# Fitting a minibinder to a bacterial DUF4258 protein

The target was a bacterial protein containing DUF4258, a domain of unknown function. Its site combined helices, strands and loops, with aromatic side chains lying among charged ones. The binder had 88 residues. All structures and effects on binding described here came from computer prediction, and none from laboratory measurement.

Target sequence: MSFVQFPFQSQKLHWTDHAKMKMSFYGLSENRVKRVLRNPKRYEEGVLEKAVALMQPTSIKNREGKETWNQEIWVMILKAGGKTKVISVWRYPGVAPERSPVPKEILDELIEQEDEFLPEIA

Starting binder: QEESELMELQEKLRKEFLENHPEAKKAFERFAENGGRYGGDDDEDIDELWDAFASFYNYLNEEFGDRDLAFLMYHKFPLFRIYLILER

Predicted structure:
């Protein structure tokens, strides 16, 4: 059984101005963001309509047979009309909780930026 | 008004944190000396720098007991401004 439908298609990425600013702030290159999208360890839906947040830890430690880490890289994308738009990125210090993993400040920033990407959703 | 008060509180907590965490202090000072830039670093070096910054978040989270407020203090008042305060 194959999971080929999960791989991200790199040639259709678009980057918002907000995402570019966040990438500069966090020191995240386009290639680093693409690494998260190609091989995420976790994803979350439901933050905004048609938005998906994907995560990859920066390094994985094994403690007593259980994986853990000290930092995560998150990428939020918007899926619209066969295009993928990166609308935000952030680093999370530790393991984000199972419930409400996206910090409130990130959500507030995205709400403020909705006009930058809303036309492609409608 | 409220943002200015949060900046002052964040600065106070940062100074207390750094006095008690000399290894994190080295990372903050290195970043400040680089002018708030990721000088010549590859992805893994930048990841390690952000591990040091994450220690400050954990301190804030312990002080506030409120993840969203701690993240706001960590994120909205970015480390570049913390770095600029260190240079003064």
């Amino acid at each position: 059984m194959s999971f080929v439908q999960f791989p991200f298609q790199s040639q259709k990425l678009h980057w918002t101005d907000h995402a570019k600013m966040k990438m500069s702030f966090y020191g995240l290159s386009e290639n680093r963001v693409k690494r998260v999208l190609r091989n995420p360890k976790r994803y979350e839906e439901g933050v905004l309509e048609k938005a998906v947040a994907l995560m990859q830890p920066t390094s994985i430690k094994n403690r007593e047979g259980k994986e853990t880490w000290n930092q995560e890289i998150w990428v939020m994308i918007l899926k619209a009309g066969g295009k993928t738009k990166v609308i935000s990125v952030w680093r999370y210090p530790g393991v984000a909780p199972e419930r409400s993993p996206v910090p409130k400040e990130i959500l507030d920033e995205l709400i403020e930026q909705e006009d930058e990407f809303l036309p492609e959703i409608a | 008004q409220e943002e200015s008060e949060l900046m002052e509180l964040q600065e106070k907590l940062r100074k207390e944190f750094l006095e008690n965490h000399p290894e994190a202090k080295k990372a903050f000072e290195r970043f400040a000396e680089n002018g708030g830039r990721y000088g010549g670093d590859d992805d893994e070096d930048i990841d390690e720098l952000w591990d040091a910054f994450a220690s400050f978040y954990n301190y804030l989270n312990e002080e506030f007991g409120d993840r969203d407020l701690a993240f706001l203090m960590y994120h909205k008042f970015p480390l570049f401004r913390i770095y600029l305060i260190l240079e003064r």

The binder's helix 3 and a preceding loop faced the target's Phe25, Tyr26, Gly27, Arg32, Arg35, Gln71 and Arg91. Helix 4 lay against the target's Tyr92, Pro93 and the stretch from Pro103 to Glu109. A script chose the substitutions, and each mutant was built from and compared with the incumbent, the best design so far.

## Charged and polar contacts on helices 3 and 4

The first mutant combined Asp47Tyr and Arg67Val. The binder's Asp47 had formed salt bridges with the target's Arg32 and Arg91, while Arg67 rested on the target's Pro97. This variant was predicted to lose a great deal of affinity. No reliable bound arrangement emerged, so there were no new contacts to inspect. Removing an acid from between two arginines was a plausible cause, though Arg67Val may have contributed.

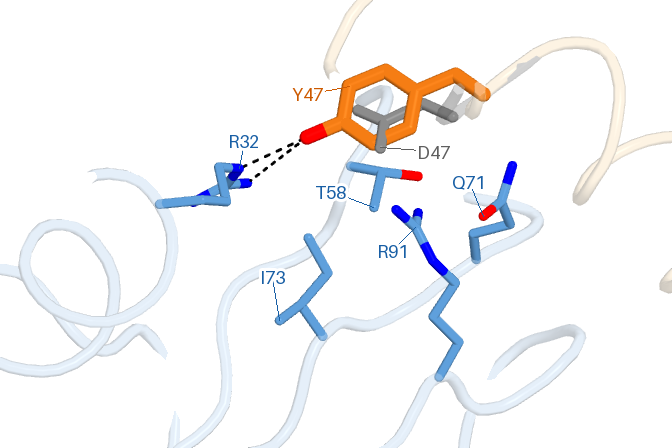
Asp47Tyr near the target's Arg32, Gln71 and Arg91, with the old side chain gray, the new one orange and target residues blue. Dashes in these pictures mark polar contacts in a single prediction; some don't hold up in repeat predictions, and the text doesn't count them.

His75Phe replaced a histidine that hydrogen-bonded to the target's Tyr26 and Glu109 and lay against Glu105 and Ile106. Introducing it raised predicted binding, and the mutant became the incumbent. The phenylalanine only grazed the target's Tyr26, Arg91 and Pro103, so its contacts did not explain the gain. A nonpolar ring may simply have been cheaper to bury there.

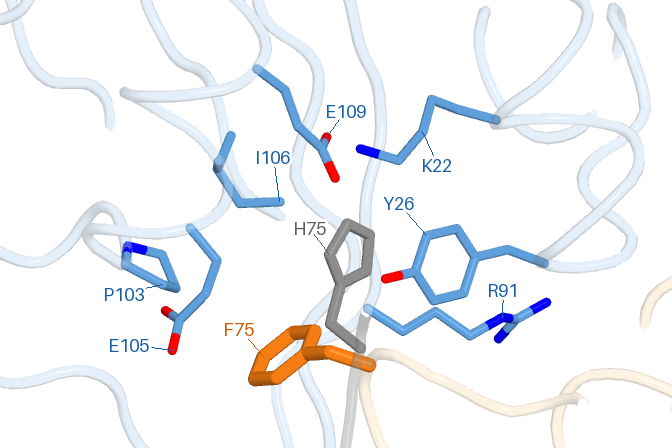
His75Phe among the target's Tyr26, Pro103, Ile106 and Glu109.

## The aromatic side chains and their neighbors

Tyr38Lys came with Tyr74Phe. The binder's Tyr38 had covered the target's Phe25, Tyr26 and Gly27 and hydrogen-bonded to the Phe25 backbone, while Tyr74 leaned on the target's Arg91 and Pro93. Once both were introduced, the modelled binder was neither tighter nor weaker, and the incumbent stayed. Lys38 made no lasting contact, while Phe74 kept the old partners and added the target's Tyr92. The contacts did not reveal why losing Tyr38 cost so little.

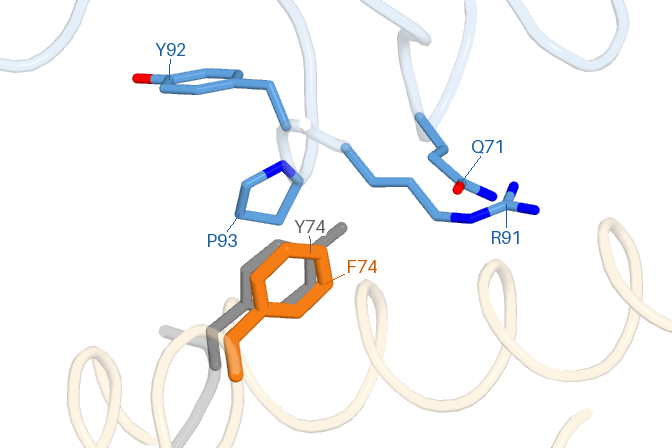
Tyr74Phe beside the target's Arg91, Tyr92 and Pro93.

Tyr74Phe was then tried alone, removing just the hydroxyl from the ring that lay on the target's Arg91 and Pro93. The predicted outcome was essentially no change in affinity, and it was not adopted. Phe74 again reached the target's Tyr92, although the binder's Trp50 lost touch with the target's Phe25. In this setting, the ring appeared to be enough.

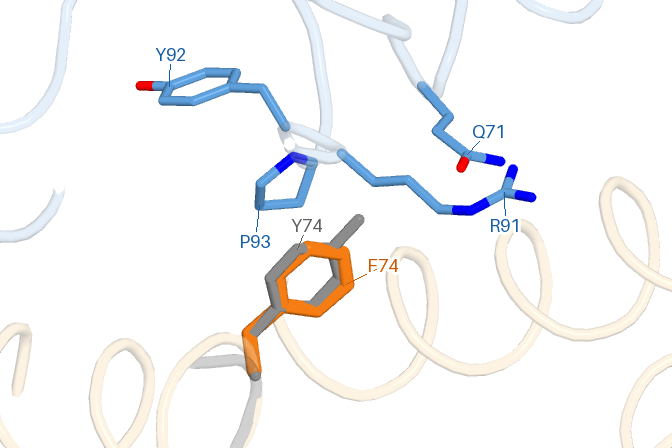
The lone Tyr74Phe substitution with the target's Gln71, Arg91, Tyr92 and Pro93.

Tyr38Ala and Tyr57Asn removed two binder rings, one from the target's Phe25 to Gly27 segment and one from its Pro93. The variant was dropped, as it was predicted to bind worse. Asn57 still touched the proline, but Ala38 held nothing. That suggested position 38 as the cause, without isolating it.

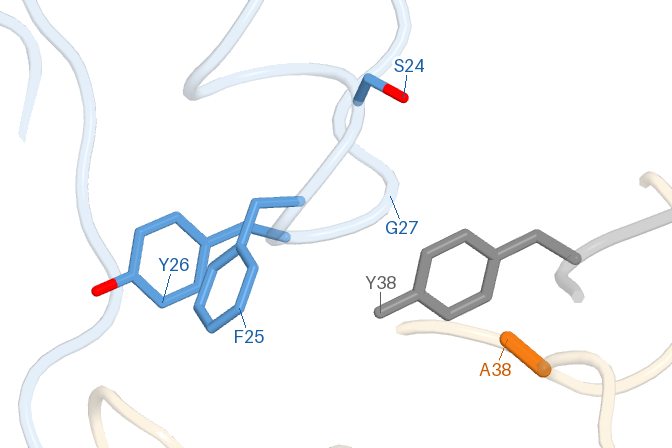
Tyr38Ala opposite the target's Phe25, Tyr26 and Gly27.

Trp50Leu shrank a side chain that spanned the target's Phe25, Tyr26 and Arg91 and hydrogen-bonded to the Tyr26 backbone. Carrying it, the binder was impaired in predicted binding relative to the incumbent. Leu50 touched the target's Gln71 and Arg91, the binder shifted, and its Tyr38 came away from the target's Phe25 and Tyr26. Leucine has neither tryptophan's broad face nor its ring NH, which probably both helped to position the binder.

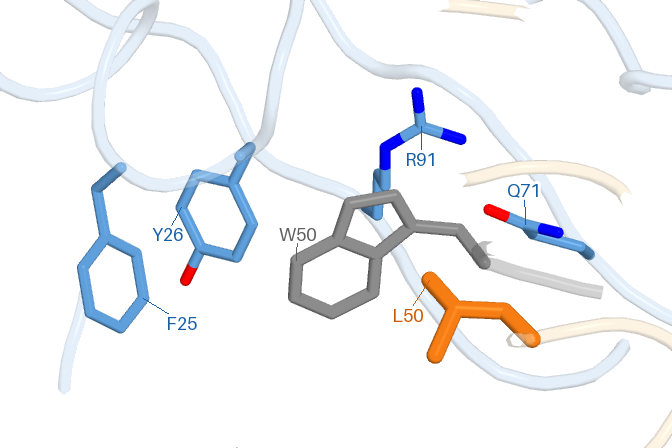
Trp50Leu with the target's Phe25, Tyr26, Gln71 and Arg91.

Ile46Val trimmed a side chain resting on the target's Gly27, and Phe77Tyr altered a loop residue with no stable partner on the target. The variant roughly kept its predicted affinity and was not carried forward. Val46 still reached the glycine and Tyr77 remained unengaged, so the methyl removed and the hydroxyl added seemed to matter little.

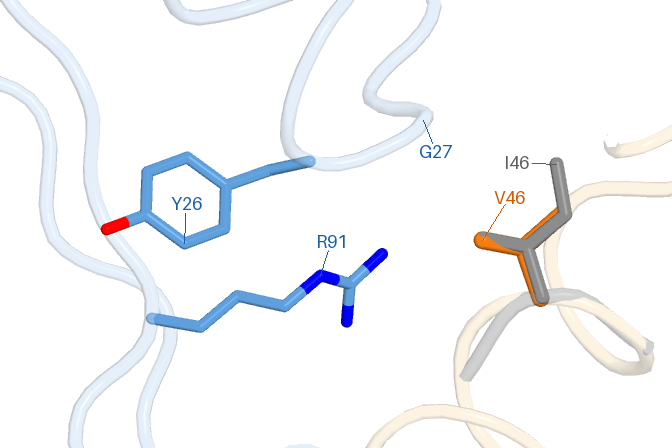
Ile46Val near the target's Tyr26, Gly27 and Arg91.

Tyr38Val and Ile46Tyr changed two residues that shared the target's Gly27, the former also covering Phe25 and Tyr26. Introducing the pair lowered predicted binding. Tyr46 stayed on the glycine, Val38 had no persistent contact, and the binder's Asp51 lost a hydrogen bond to the target's Thr58. A ring at 46 apparently did not stand in for the ring at 38.

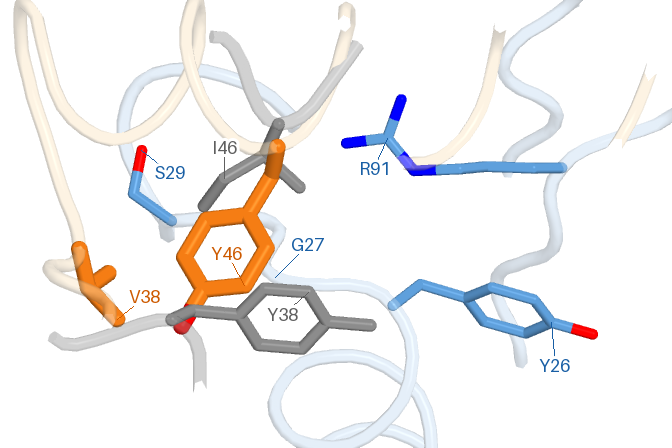
Tyr38Val and Ile46Tyr near the target's Tyr26, Gly27 and Ser29, with the old binder laid onto the new pose.

## The middle of helix 3 and the flanking loops

Trp50Tyr, Asp51Leu and Tyr74Leu arrived together. Trp50 had bridged the target's Phe25, Tyr26 and Arg91, Asp51 had hydrogen-bonded to its Thr58 and Gln71, and Tyr74 had lain on its Arg91 and Pro93. Once all three were in, the binder became far weaker in the prediction. It could not be placed on the target with any confidence. Two rings and a hydrogen-bonding acid had changed at once, so no single substitution could be blamed.

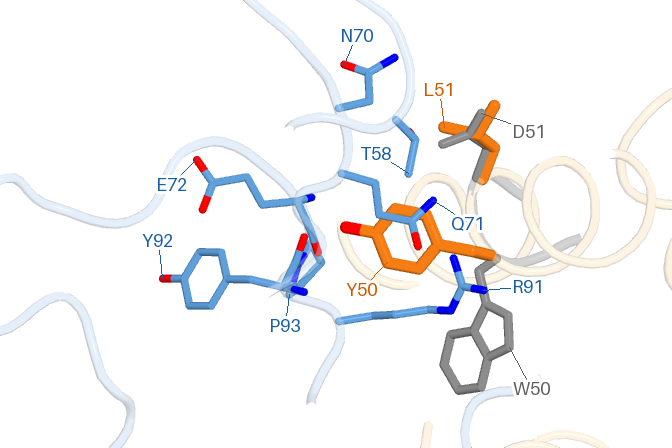
Trp50Tyr and Asp51Leu near the target's Thr58, Gln71 and Arg91, with the variant laid onto the earlier design's pose.

Asp47Pro removed the acid that paired with the target's Arg32 and Arg91, touched its Thr58 and made a backbone hydrogen bond to its Gln71. The predicted outcome was a loss of affinity. The binder moved, leaving Pro47 brushing the target's Lys61 and pulling Tyr38 off the target's Phe25 and Gly27. The missing charge was a likely cause, and proline, which lacks a backbone NH, may also have strained helix 3.

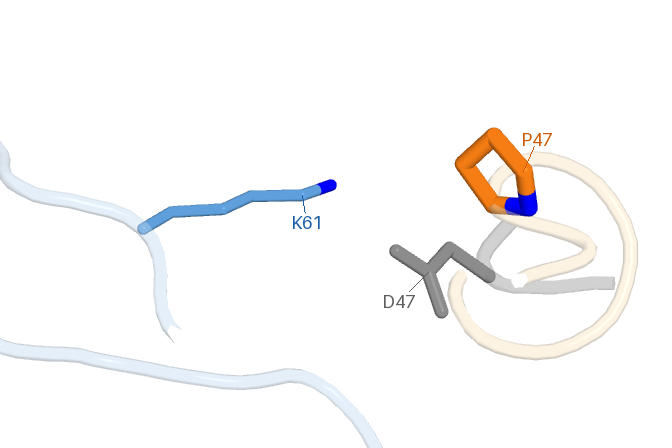
Asp47Pro and the target's Lys61, with the old binder laid onto the new pose.

The next mutant joined Tyr38His, Asp47Leu and Tyr74Ala. The old residues had engaged, respectively, the target's Phe25 to Gly27 segment, its Arg32 and Arg91, and its Arg91 and Pro93. The variant was discarded, with far worse predicted binding. In a shifted arrangement, His38 only skimmed the target's Gly27 and Ala74 lost contact. Leu47 retained the target's Thr58 and Gln71 but could form no salt bridges. Weakening three attachment points together probably accounted for the size of the drop.

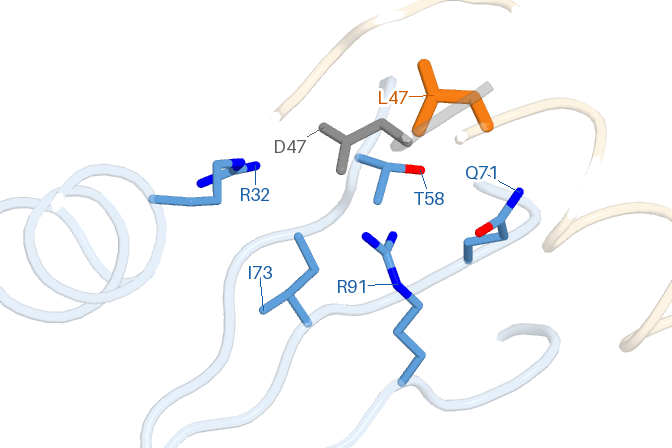
Asp47Leu among the target's Arg32, Thr58, Gln71 and Arg91.

Tyr38Met changed only the ring that lay across the target's Phe25, Tyr26 and Gly27. Carrying it, the binder was predicted to bind less well than the incumbent. Met38 found no stable contact, so a flexible nonpolar chain seemed a poor replacement for a flat ring and a hydrogen bond. This showed that changing Tyr38 alone could be costly, although the earlier lysine mutant remained an unexplained exception.

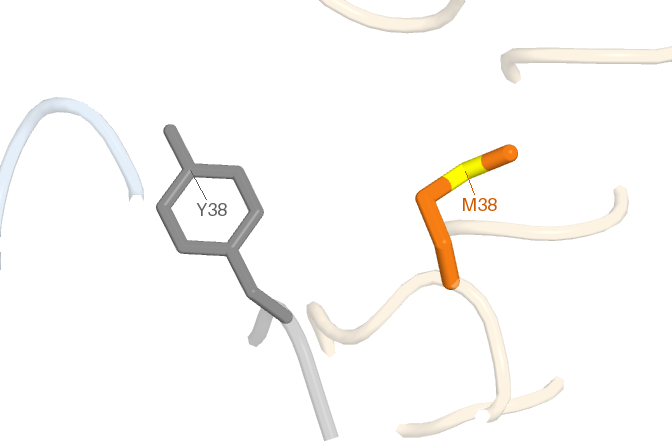
Tyr38Met, with the old binder laid onto the new pose and no target residue close enough to be drawn.

Tyr38Pro replaced that same ring, alongside Pro78Lys, at a loop position that had made only glancing contact with the target's Phe25. The variant lost predicted affinity. Lys78 settled against that phenylalanine, but Pro38 engaged nothing. Whatever the lysine added apparently did not make up for the tyrosine.

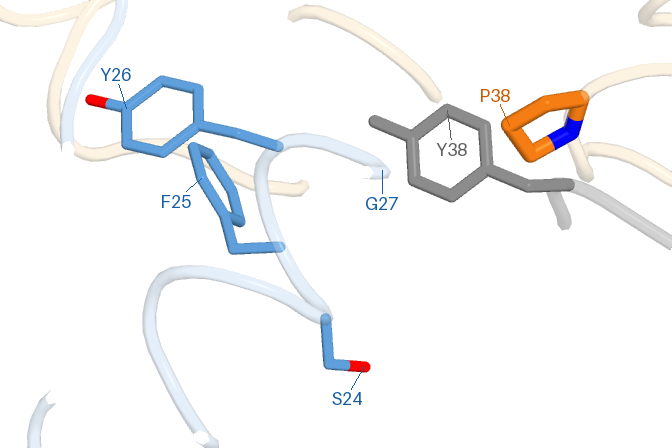
Tyr38Pro opposite the target's Ser24, Phe25, Tyr26 and Gly27.

Tyr38Ala returned with Asp47Gln and Phe77Asp. These replaced the ring on the target's Phe25 to Gly27 segment, the acid between its Arg32 and Arg91, and a residue with no regular target contact. Introducing them reduced predicted binding. Ala38 and Asp77 stayed clear of the target, and Gln47 kept only the contact with its Thr58. Glutamine is polar but uncharged, so the result fitted a need for negative charge at 47, though the loss of Tyr38 clouded that reading.

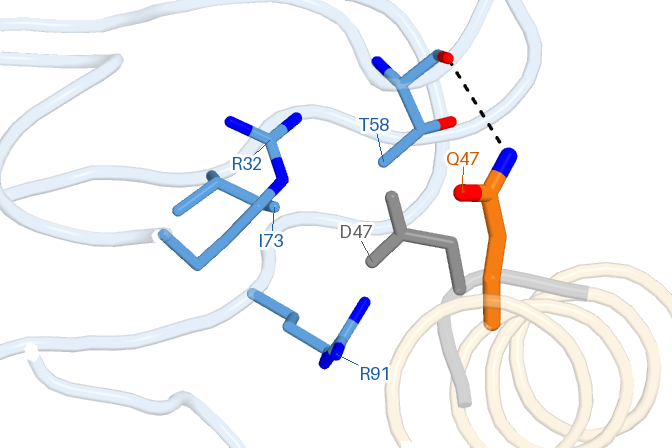
Asp47Gln with the target's Arg32, Thr58 and Arg91.

## The ends of helices 3 and 4

Asp43Glu and Ala54Ile each enlarged a side chain on helix 3. Asp43 had hydrogen-bonded to the target's Ser29 and touched its Arg32, while Ala54 sat on its Pro93. Once both were introduced, the binder became tighter in the prediction and took over as incumbent. Glu43 formed salt bridges with the target's Arg32 and Arg35, and Ile54 reached its Gln71 as well as Pro93. The binder's Tyr74 also gained a hydrogen bond to the target's Arg91 backbone. Extra reach plausibly helped at both positions, but their shares could not be separated.

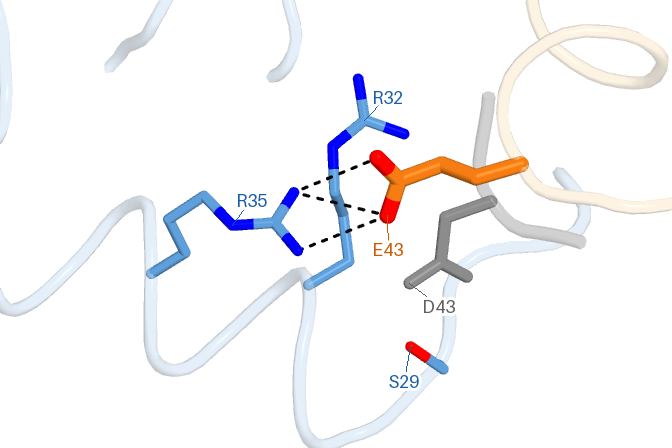
Asp43Glu beside the target's Ser29, Arg32 and Arg35.

Tyr74Phe was tried on this new incumbent, where the tyrosine lay on the target's Pro93 and hydrogen-bonded to its Arg91 backbone. The predicted outcome was a loss of affinity. Phe74 touched both residues but could not make that bond. The hydroxyl had seemed dispensable while it lacked a partner and probably mattered now that it had one, a reminder that a neutral substitution need not stay neutral as a design changes.

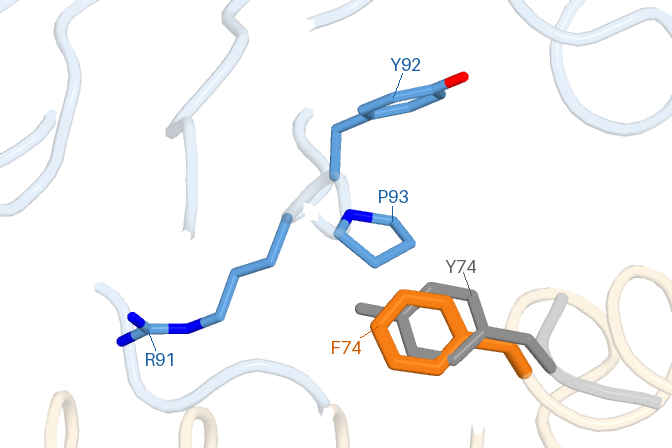
Tyr74Phe against the target's Arg91, Tyr92 and Pro93.

Glu2Ser, Asn58His and Lys76Arg came as a set. The binder's Glu2 and Asn58 had no consistent target contacts, and Lys76 rested on the target's Glu105. The variant was a keeper, predicted to bind better, and became the incumbent. His58 hydrogen-bonded to the target's Pro93 backbone, Arg76 formed a salt bridge with its Glu112, and Ser2 stayed out of the interface. The two new polar links were the likeliest reasons, though neither was tested alone.

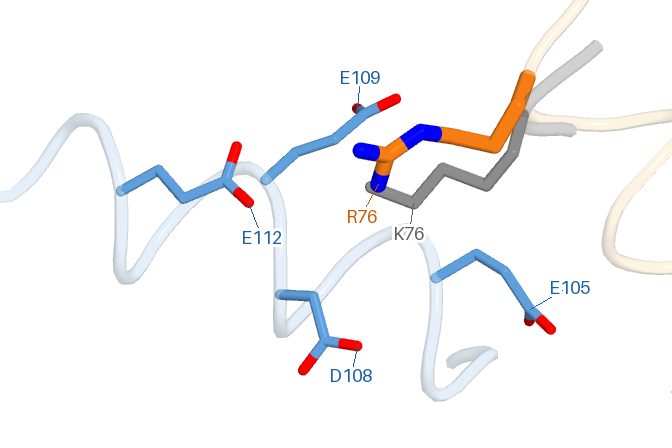
Lys76Arg near the target's Glu105, Asp108, Glu109 and Glu112.

Glu43Asp, Tyr57Leu and Leu72Phe altered the acid paired with the target's Arg32 and Arg35, a ring on its Pro93, and a leucine just brushing its Glu105. Carrying these, the binder fell below the incumbent in predicted binding. Leu57 and Phe72 kept much the same contacts, but Asp43 traded both salt bridges for a hydrogen bond to the target's Ser29. The binder's Glu44 picked up the target's Arg35, while its Arg76 lost the target's Glu112. The result was consistent with a preference for the longer acid, without proving it.

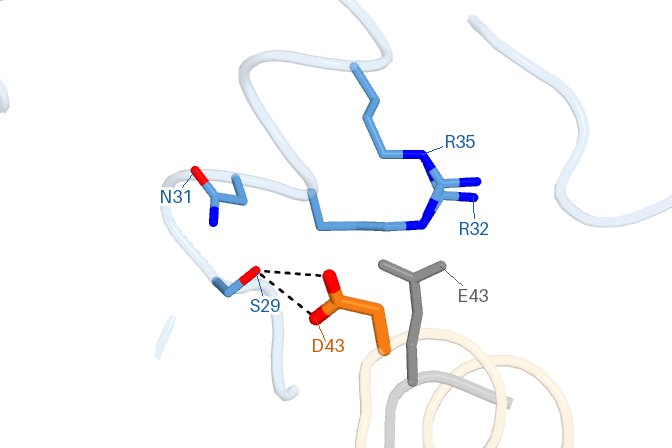
Glu43Asp with the target's Ser29, Arg32 and Arg35.

## What the predictions favored

The best design carried Glu2Ser, Asp43Glu, Ala54Ile, Asn58His, His75Phe and Lys76Arg. It was predicted to bind far better than the starting binder, and its interface was modelled with confidence.

Final binder: QSESELMELQEKLRKEFLENHPEAKKAFERFAENGGRYGGDDEEDIDELWDAFISFYHYLNEEFGDRDLAFLMYFRFPLFRIYLILER

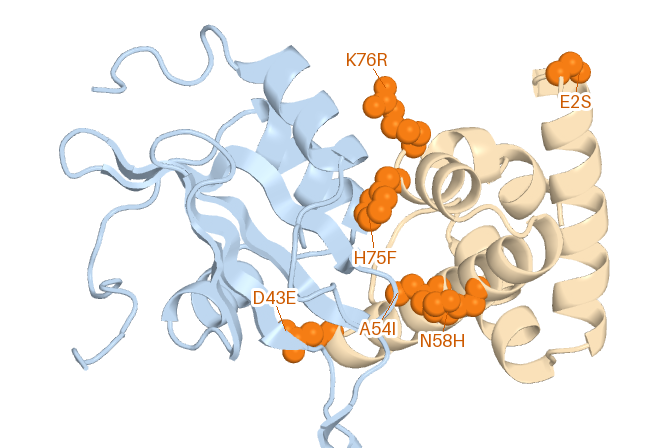
The whole final complex, with the target pale blue, the binder pale orange and side chains that differ from the start as orange spheres.

The predictions favored aromatic rings across the middle of the site. The binder's Trp50 and Tyr38 covered the target's Phe25 to Gly27 segment and hydrogen-bonded to its backbone. Tyr74 bonded to the target's Arg91 backbone, and Phe75 ended up against the target's Trp90, Pro103, Glu105 and Ile106.

Around these rings, the predictions favored complementary charges: acids at binder positions 43 and 47 for the target's Arg32, Arg35 and Arg91, and arginine at 76 for its Glu112. Near the target's Pro93, they leaned toward a larger nonpolar residue at 54 and a hydrogen-bond donor at 58. The evidence for 43, 54, 58 and 76 came only from combined substitutions, while 46 and 77 tolerated conservative changes.

The changes to avoid, by these predictions, were removing the charge at 47, shrinking Trp50, deleting the Tyr74 hydroxyl once it had a partner and, in all but one mutant, replacing Tyr38.